# Side-chain swaps in a nanobody against a DUF3244 protein

Target, a DUF3244 domain-containing protein from Bacteroidaceae: MKPFLLGCLFALVCINAFGEEVNIELQKKEKEAGTRSLSFAPTATHDGNALYIYYEDYLLTNLQVTVKDLSGNTVYSNVIIVSYNQPYAFALNNVESGEYMLELSYENKSLYGYFYIIKH

Starting binder, a nanobody (VHH) of 126 residues: EVQLQASGGGLVQAGGSLRLSCAASGRTDNIVAMAWFRQAPGKEREFVTAINLIVGSTSYTDSVKGRFTISRDNAKNTVYLEMNSLKPEDTAVYYCATVAEYDDSSGGDSYSKIYWGQGTQVTVSS

This is the structural model for those sequences.
Amino acid sequence: MKPFLLGCLFALVCINAFGEEVNIELQKKEKEAGTRSLSFAPTATHDGNALYIYYEDYLLTNLQVTVKDLSGNTVYSNVIIVSYNQPYAFALNNVESGEYMLELSYENKSLYGYFYIIKH
Amino acid sequence: EVQLQASGGGLVQAGGSLRLSCAASGRTDNIVAMAWFRQAPGKEREFVTAINLIVGSTSYTDSVKGRFTISRDNAKNTVYLEMNSLKPEDTAVYYCATVAEYDDSSGGDSYSKIYWGQGTQVTVSS
Repeated sequence: MKPFLLGCLFALVCINAFGEEVNIELQKKEKEAGTRSLSFAPTATHDGNALYIYYEDYLLTNLQVTVKDLSGNTVYSNVIIVSYNQPYAFALNNVESGEYMLELSYENKSLYGYFYIIKH
Repeated sequence: EVQLQASGGGLVQAGGSLRLSCAASGRTDNIVAMAWFRQAPGKEREFVTAINLIVGSTSYTDSVKGRFTISRDNAKNTVYLEMNSLKPEDTAVYYCATVAEYDDSSGGDSYSKIYWGQGTQVTVSS
């Protein structure tokens, strides 16, 4: 008997809108010919003020992080190190409400995703 | 291809200092980062600190910031971990690691591989 839990799980996910953190869906650029399939990819979230970069393996170094507005202006740029138990967090200060693009580059691979900032 | 030798562990009283060393040998021209991890009994291996050898940036886990310093001796392919103001909760086996980067000649892609040294025991008594 599959009970109430499935409905509650949907409700919990909706209520649990992860108050502070929302996933940024990252996509690969199609130029990854010859890519090894065994590497983990970094993931990202935001909470409206800060972005959080996660990595599920021991160490990812030389990770280039760029955030651009839709006009192409860079609003954040850094080269970071991330580990499974040491995610990287940074704030987007002095930005207006709007849509932004996150780009992550490492090992000649690139991921990108869009997210929306709402300032109150 | 890369071999790592960690040393410098030992027993020290709380508040004391230790310096760990990790020497890399074999192929070292493609090493892009070096790191220290630690593992206490019954716990998972956890990140302590790393240095990006290309840009020089460093990262530290929060519990060691201000107490531990990672550095490199360029002439010897050796990294050090200076540990000051040691606490009993720093007791663990400390592992050094390197990340080596390899190019895929067919497509201009790259991949990386992490290499682990043998652990060195650090014990901090109260």

Residues are numbered sequentially along each chain, without an antibody numbering scheme. All structures and outcomes here were computed, so statements about binding are predictions and not measurements.

## The site

The target's site was mostly loop. It included Y58, L59, T61 and N62, a stretch from V79 to Y88, and a polar patch at E107, N108 and K109.

The starting nanobody approached it with both its framework and its CDR loops. Binder F37, R45 and W116 gathered around target Y58, while binder F47 lay against target L59, S83 and Q86. In CDR1, binder A33 touched target T61. In CDR2, binder A50 and S59 met target I81. CDR3 reached target L59, E107 and N108.

Each trial made one swap in the incumbent, the best design up to that point, and was judged against it.

## Trial 1: S110K

S110K, in CDR3, was favored by the calculation. The serine had rested against target E107 and hydrogen-bonded to its backbone. The lysine gave up that bond and lay against target N108, while elsewhere binder D62 gained a hydrogen bond to target Q86.

A long, positively charged side chain may suit a polar patch containing a glutamate, although no salt bridge appeared. The distant new bond could also have contributed. K110 was carried forward.

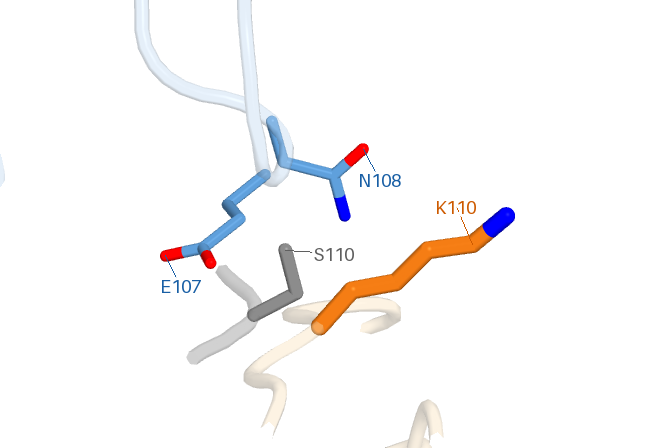
S110K beside target E107 and N108, with the old side chain in gray, the new one in orange and the target's residues in blue. The close-ups each come from a single predicted structure, whose polar contacts are dashed; some don't hold up in repeat predictions, and the text doesn't count them.

## Trial 2: S105D

The CDR3 swap S105D scored level with the incumbent. Neither the serine nor the aspartate kept up any contact with the target, so the added negative charge presumably had little to attract or repel there. The incumbent kept S105.

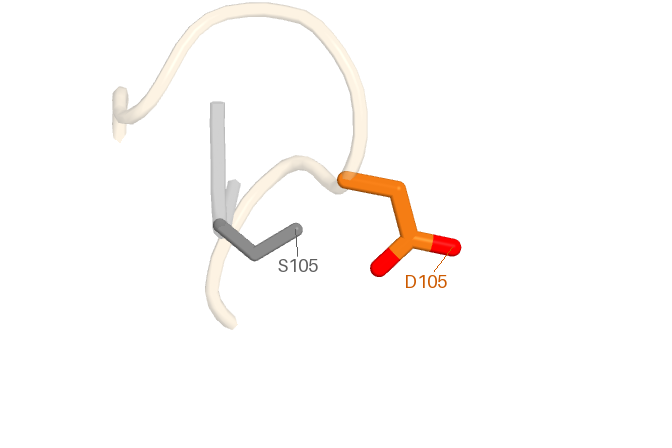
S105D, with the old binder laid onto the new pose and no target residue near enough to be drawn.

## Trial 3: S59W

With S59W in CDR2, the nanobody was predicted to bind far worse. The serine had sat against target I81, but the tryptophan variant could not be placed reliably on the target.

An aromatic ring might seem a natural partner for isoleucine. Tryptophan is large and rigid, however, and the likely inference is that it did not fit the available space. S59 stayed.

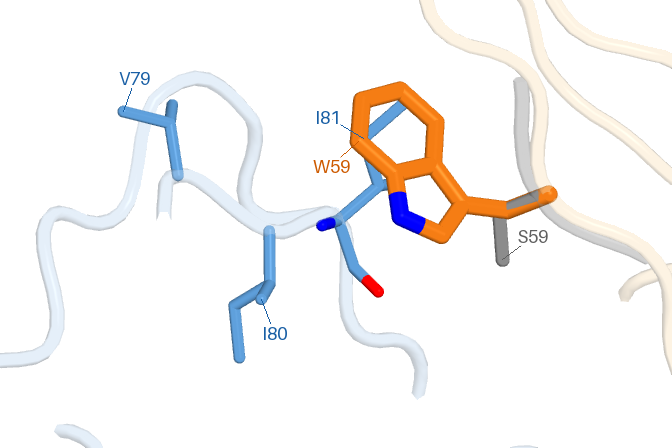
S59W, with the variant laid onto the earlier design's pose near target V79, I80 and I81.

## Trial 4: V32I

V32I, in CDR1, was inferior by the score. The valine had only grazed target T61, and with isoleucine the modelled binding arrangement became uncertain.

The swap added just one methylene group, and so faint a contact does not explain the loss. The valine may have helped to shape its own loop. It was retained.

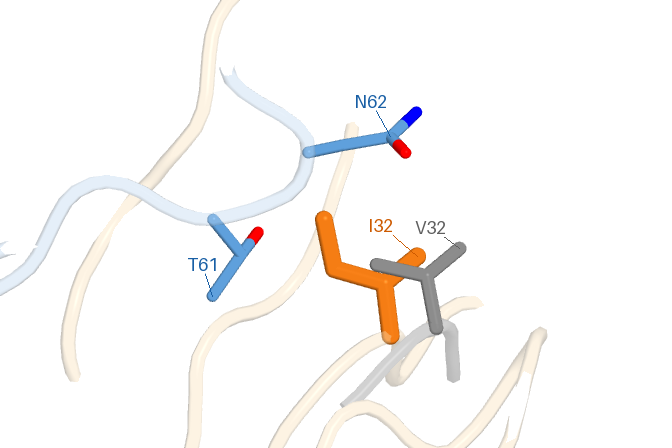
V32I near target T61 and N62.

## Trial 5: I114D

The calculation strongly disfavored I114D in CDR3. The isoleucine had made marginal contact with target Y58 and L59, and the aspartate variant yielded no dependable model of the complex.

A carboxylate is costly to remove from water unless it finds polar partners. It may therefore have been ill suited to the edge of this hydrophobic patch, or it may have disturbed how CDR3 folded against the nanobody. I114 remained.

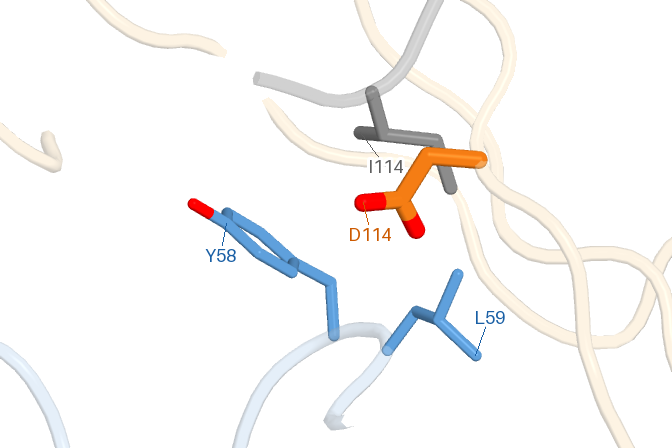
I114D beside target Y58 and L59.

## Trial 6: S59Q

S59Q scored far above the incumbent. Where the serine had simply touched target I81, the glutamine kept that contact, formed a hydrogen bond to the I81 backbone and reached target Q86 as well.

A hydrophobic residue still offers polar backbone atoms, and glutamine carries an amide on a slim, flexible stem that can reach them. This would explain the whole series at position 59: serine was too short, tryptophan too bulky, and glutamine had suitable length and chemistry. The new incumbent carried Q59 and K110.

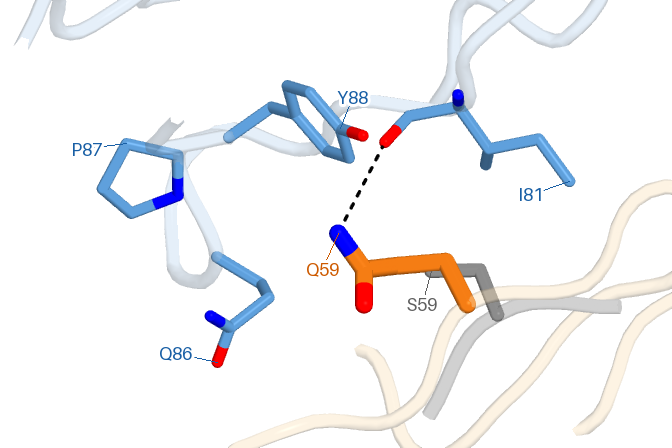
S59Q among target I81, Q86, P87 and Y88.

## Trial 7: K110I

K110I was markedly inferior by the score. In the current incumbent, the lysine lay against both target E107 and N108. The isoleucine kept only the contact with N108.

Both serine and lysine can donate hydrogen bonds, whereas isoleucine offered this polar patch only branched hydrocarbon. Lost reach, lost charge and lost polarity were all plausible causes, and this swap could not separate them. The lysine was kept.

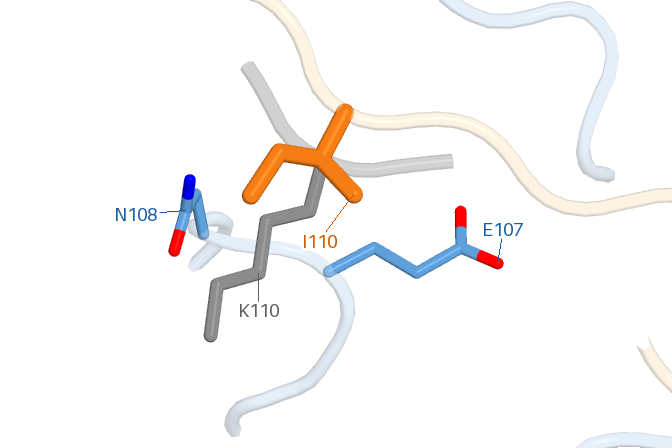
K110I next to target E107 and N108.

## Trial 8: D104Q

The variant with D104Q in CDR3 was predicted to bind much worse. Neither side chain had a lasting contact with the target, but the backbone hydrogen bond between binder F47 and target N85 disappeared.

Local contacts did not explain this result. One possibility is that the aspartate supported a CDR3 conformation on which the wider interface depended. D104 stayed in place.

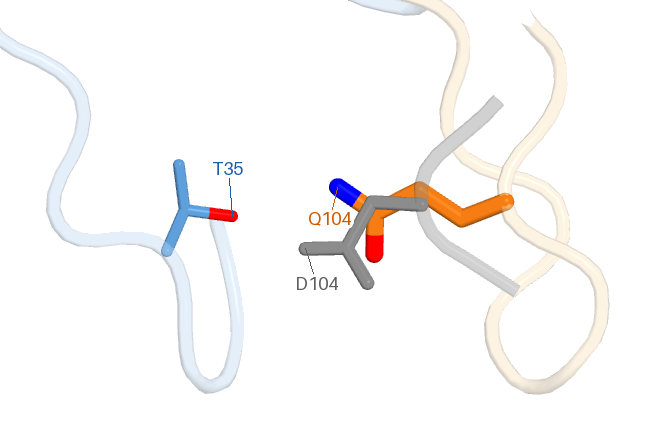
D104Q, with target T35 nearby.

## Trial 9: N52D

N52D, in CDR2, was superior by the score. The asparagine had hydrogen-bonded to the backbone of target T61 and to target N62. The aspartate concentrated on N62, bonding to both its backbone and its side chain and nestling against it. Binder K110 also gained a backbone hydrogen bond to target K109.

Asparagine and aspartate are nearly the same shape, but a carboxylate accepts hydrogen bonds at both oxygens. That probably suited the NH groups of target N62, though the gain in CDR3 may have helped too. D52 joined Q59 and K110 in the incumbent.

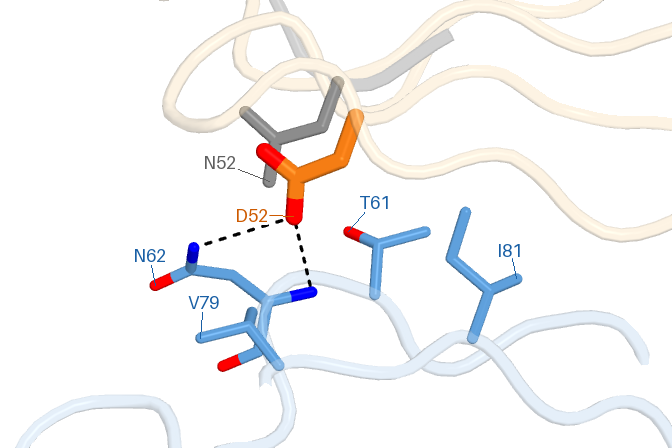
N52D near target T61, N62, V79 and I81.

## Trial 10: D52F

D52F fell far below the incumbent in score. The aspartate had been hydrogen-bonded to target N62, whereas the phenylalanine variant had no well-defined placement on the target.

The ring could make none of those hydrogen bonds and needed much more room. Together with the asparagine and aspartate results, this suggested a position suited to a compact polar side chain. D52 was retained.

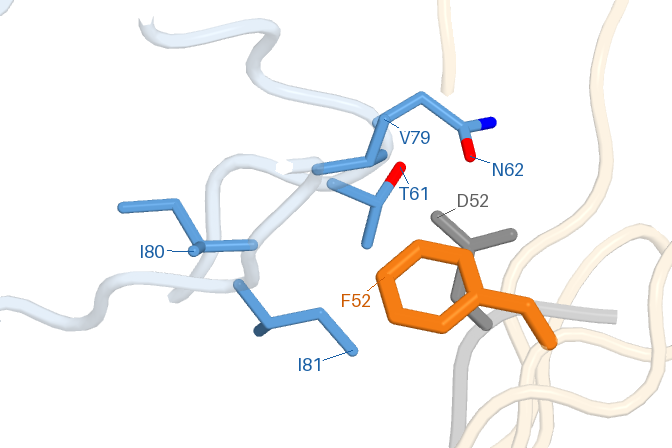
D52F with target T61, N62, V79, I80 and I81.

## Trial 11: Q59S

Returning to serine with Q59S was heavily disfavored by the calculation. The shorter side chain still touched target I81 but lost the hydrogen bond to its backbone and the contact with target Q86. Binder E44 also lost contact with target Y84, and binder D52 lost a hydrogen bond to target N62.

Glutamine's predicted advantage thus held with either asparagine or aspartate at position 52. The losses elsewhere suggested that it helped to seat the whole nanobody. Q59 remained.

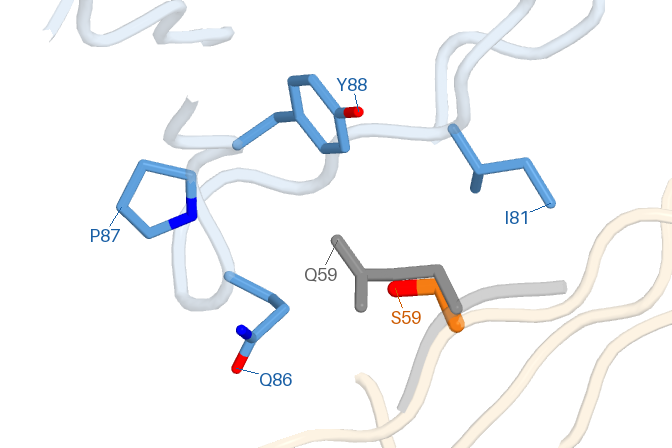
Q59S among target I81, Q86, P87 and Y88.

## Trial 12: D104L

For D104L, predicted binding was far worse. Like the aspartate, the leucine had no persistent partner on the target, and the contact between binder E44 and target Y84 was lost.

Polar and hydrophobic replacements had now both failed here, and both removed the negative charge. This pointed to an indirect role for the aspartate's charge or shape, although the contacts did not reveal the mechanism. The incumbent kept D104.

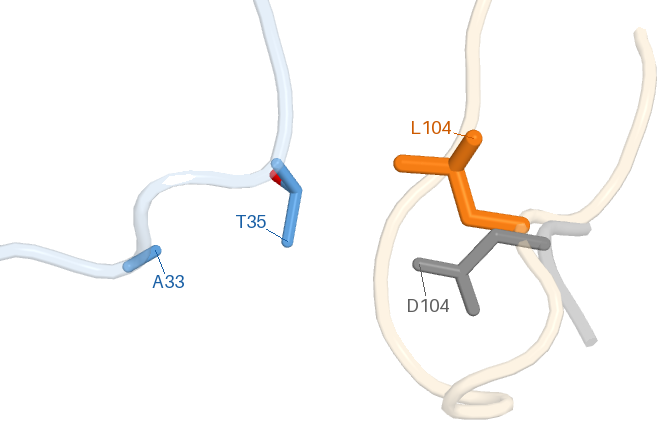
D104L near target A33 and T35.

## Trial 13: S57Y

S57Y, in CDR2, scored below the incumbent. The serine had hydrogen-bonded to the backbone of target V79, while the tyrosine merely brushed target V79 and I81. Binder D52 again lost a hydrogen bond to target N62.

Tyrosine has a hydroxyl too, but holds it much farther from the main chain. Its ring made little compensating contact and may have shifted CDR2. S57 stayed.

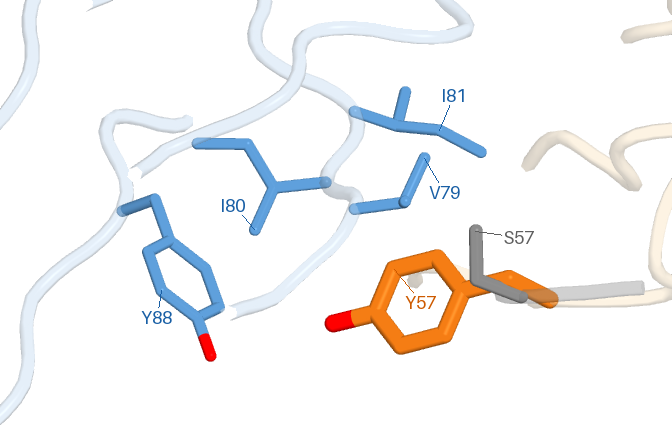
S57Y beside target V79, I80, I81 and Y88.

## Trial 14: A33W

The CDR1 swap A33W was far inferior by the score. The binder's alanine had fitted against target T61, and with tryptophan no convincing binding arrangement emerged.

Where a methyl group already reaches the target, there is probably little space for a double ring. The alanine was kept.

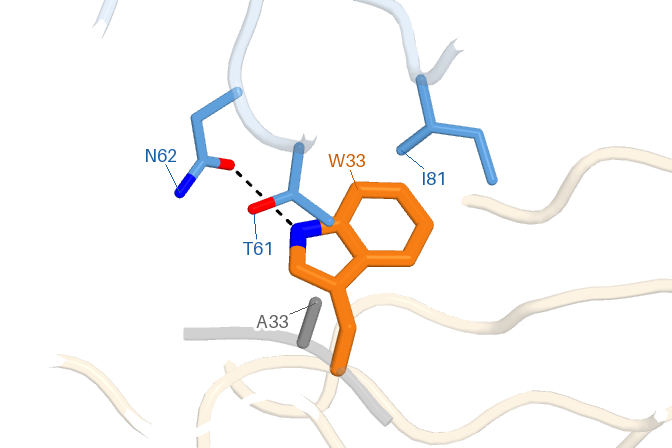
Binder swap A33W near target T61, N62 and I81.

## Trial 15: S57T

S57T was neither favored nor disfavored by the calculation. The serine's hydrogen bond to the backbone of target V79 gave way to contact between the threonine and target I81.

The added nonpolar contact may have offset the lost bond. That bond was evidently dispensable, so tyrosine's poorer result more likely reflected its bulk or its effect on binder D52. The incumbent was unchanged.

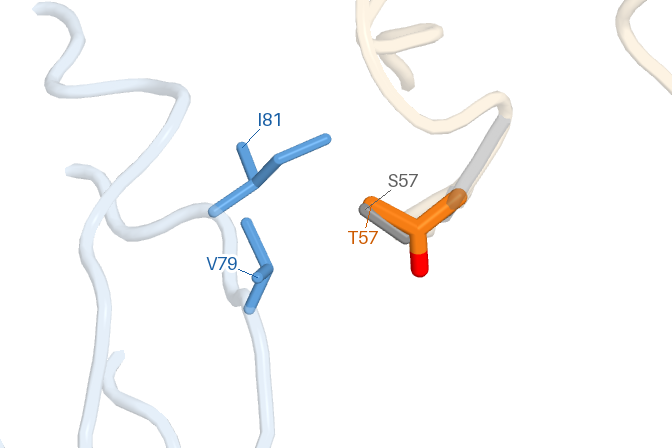
S57T beside target V79 and I81.

## The final design

The best design overall carried N52D, S59Q and S110K. It scored far above the starting nanobody, and its interface was predicted with confidence.

Final binder: EVQLQASGGGLVQAGGSLRLSCAASGRTDNIVAMAWFRQAPGKEREFVTAIDLIVGSTQYTDSVKGRFTISRDNAKNTVYLEMNSLKPEDTAVYYCATVAEYDDSSGGDKYSKIYWGQGTQVTVSS

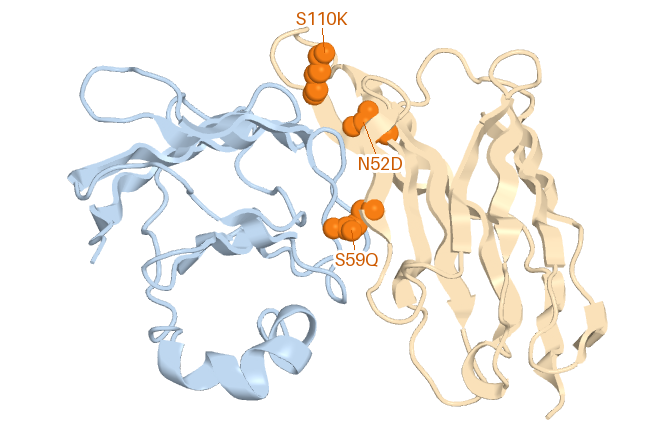
The whole final complex, with the target in pale blue, the binder in pale orange and the side chains that differ from the start as orange spheres.

## What this target wants from a binder

The predictions favored polar side chains of the right length around a hydrophobic center. In the final model, binder F37, R45, F47, A50, V99 and W116 covered target Y58 and L59. These positions were never swapped, so their importance is inferred from contacts alone.

The clearest preference was for glutamine at binder position 59, reaching target Q86 and the backbone of target I81. Position 52 was best served by aspartate, which hydrogen-bonded to target N62. At position 110, long, positively charged lysine did best beside target E107 and N108. Position 57 accepted either serine or threonine, and position 105 either serine or aspartate.

The predictions argued against large aromatic side chains at binder positions 33, 52, 57 and 59, isoleucine at 110, and aspartate at 114 beside the hydrophobic patch. They also favored keeping binder V32 and D104, whose replacement lowered predicted binding even though they made little or no contact with the target.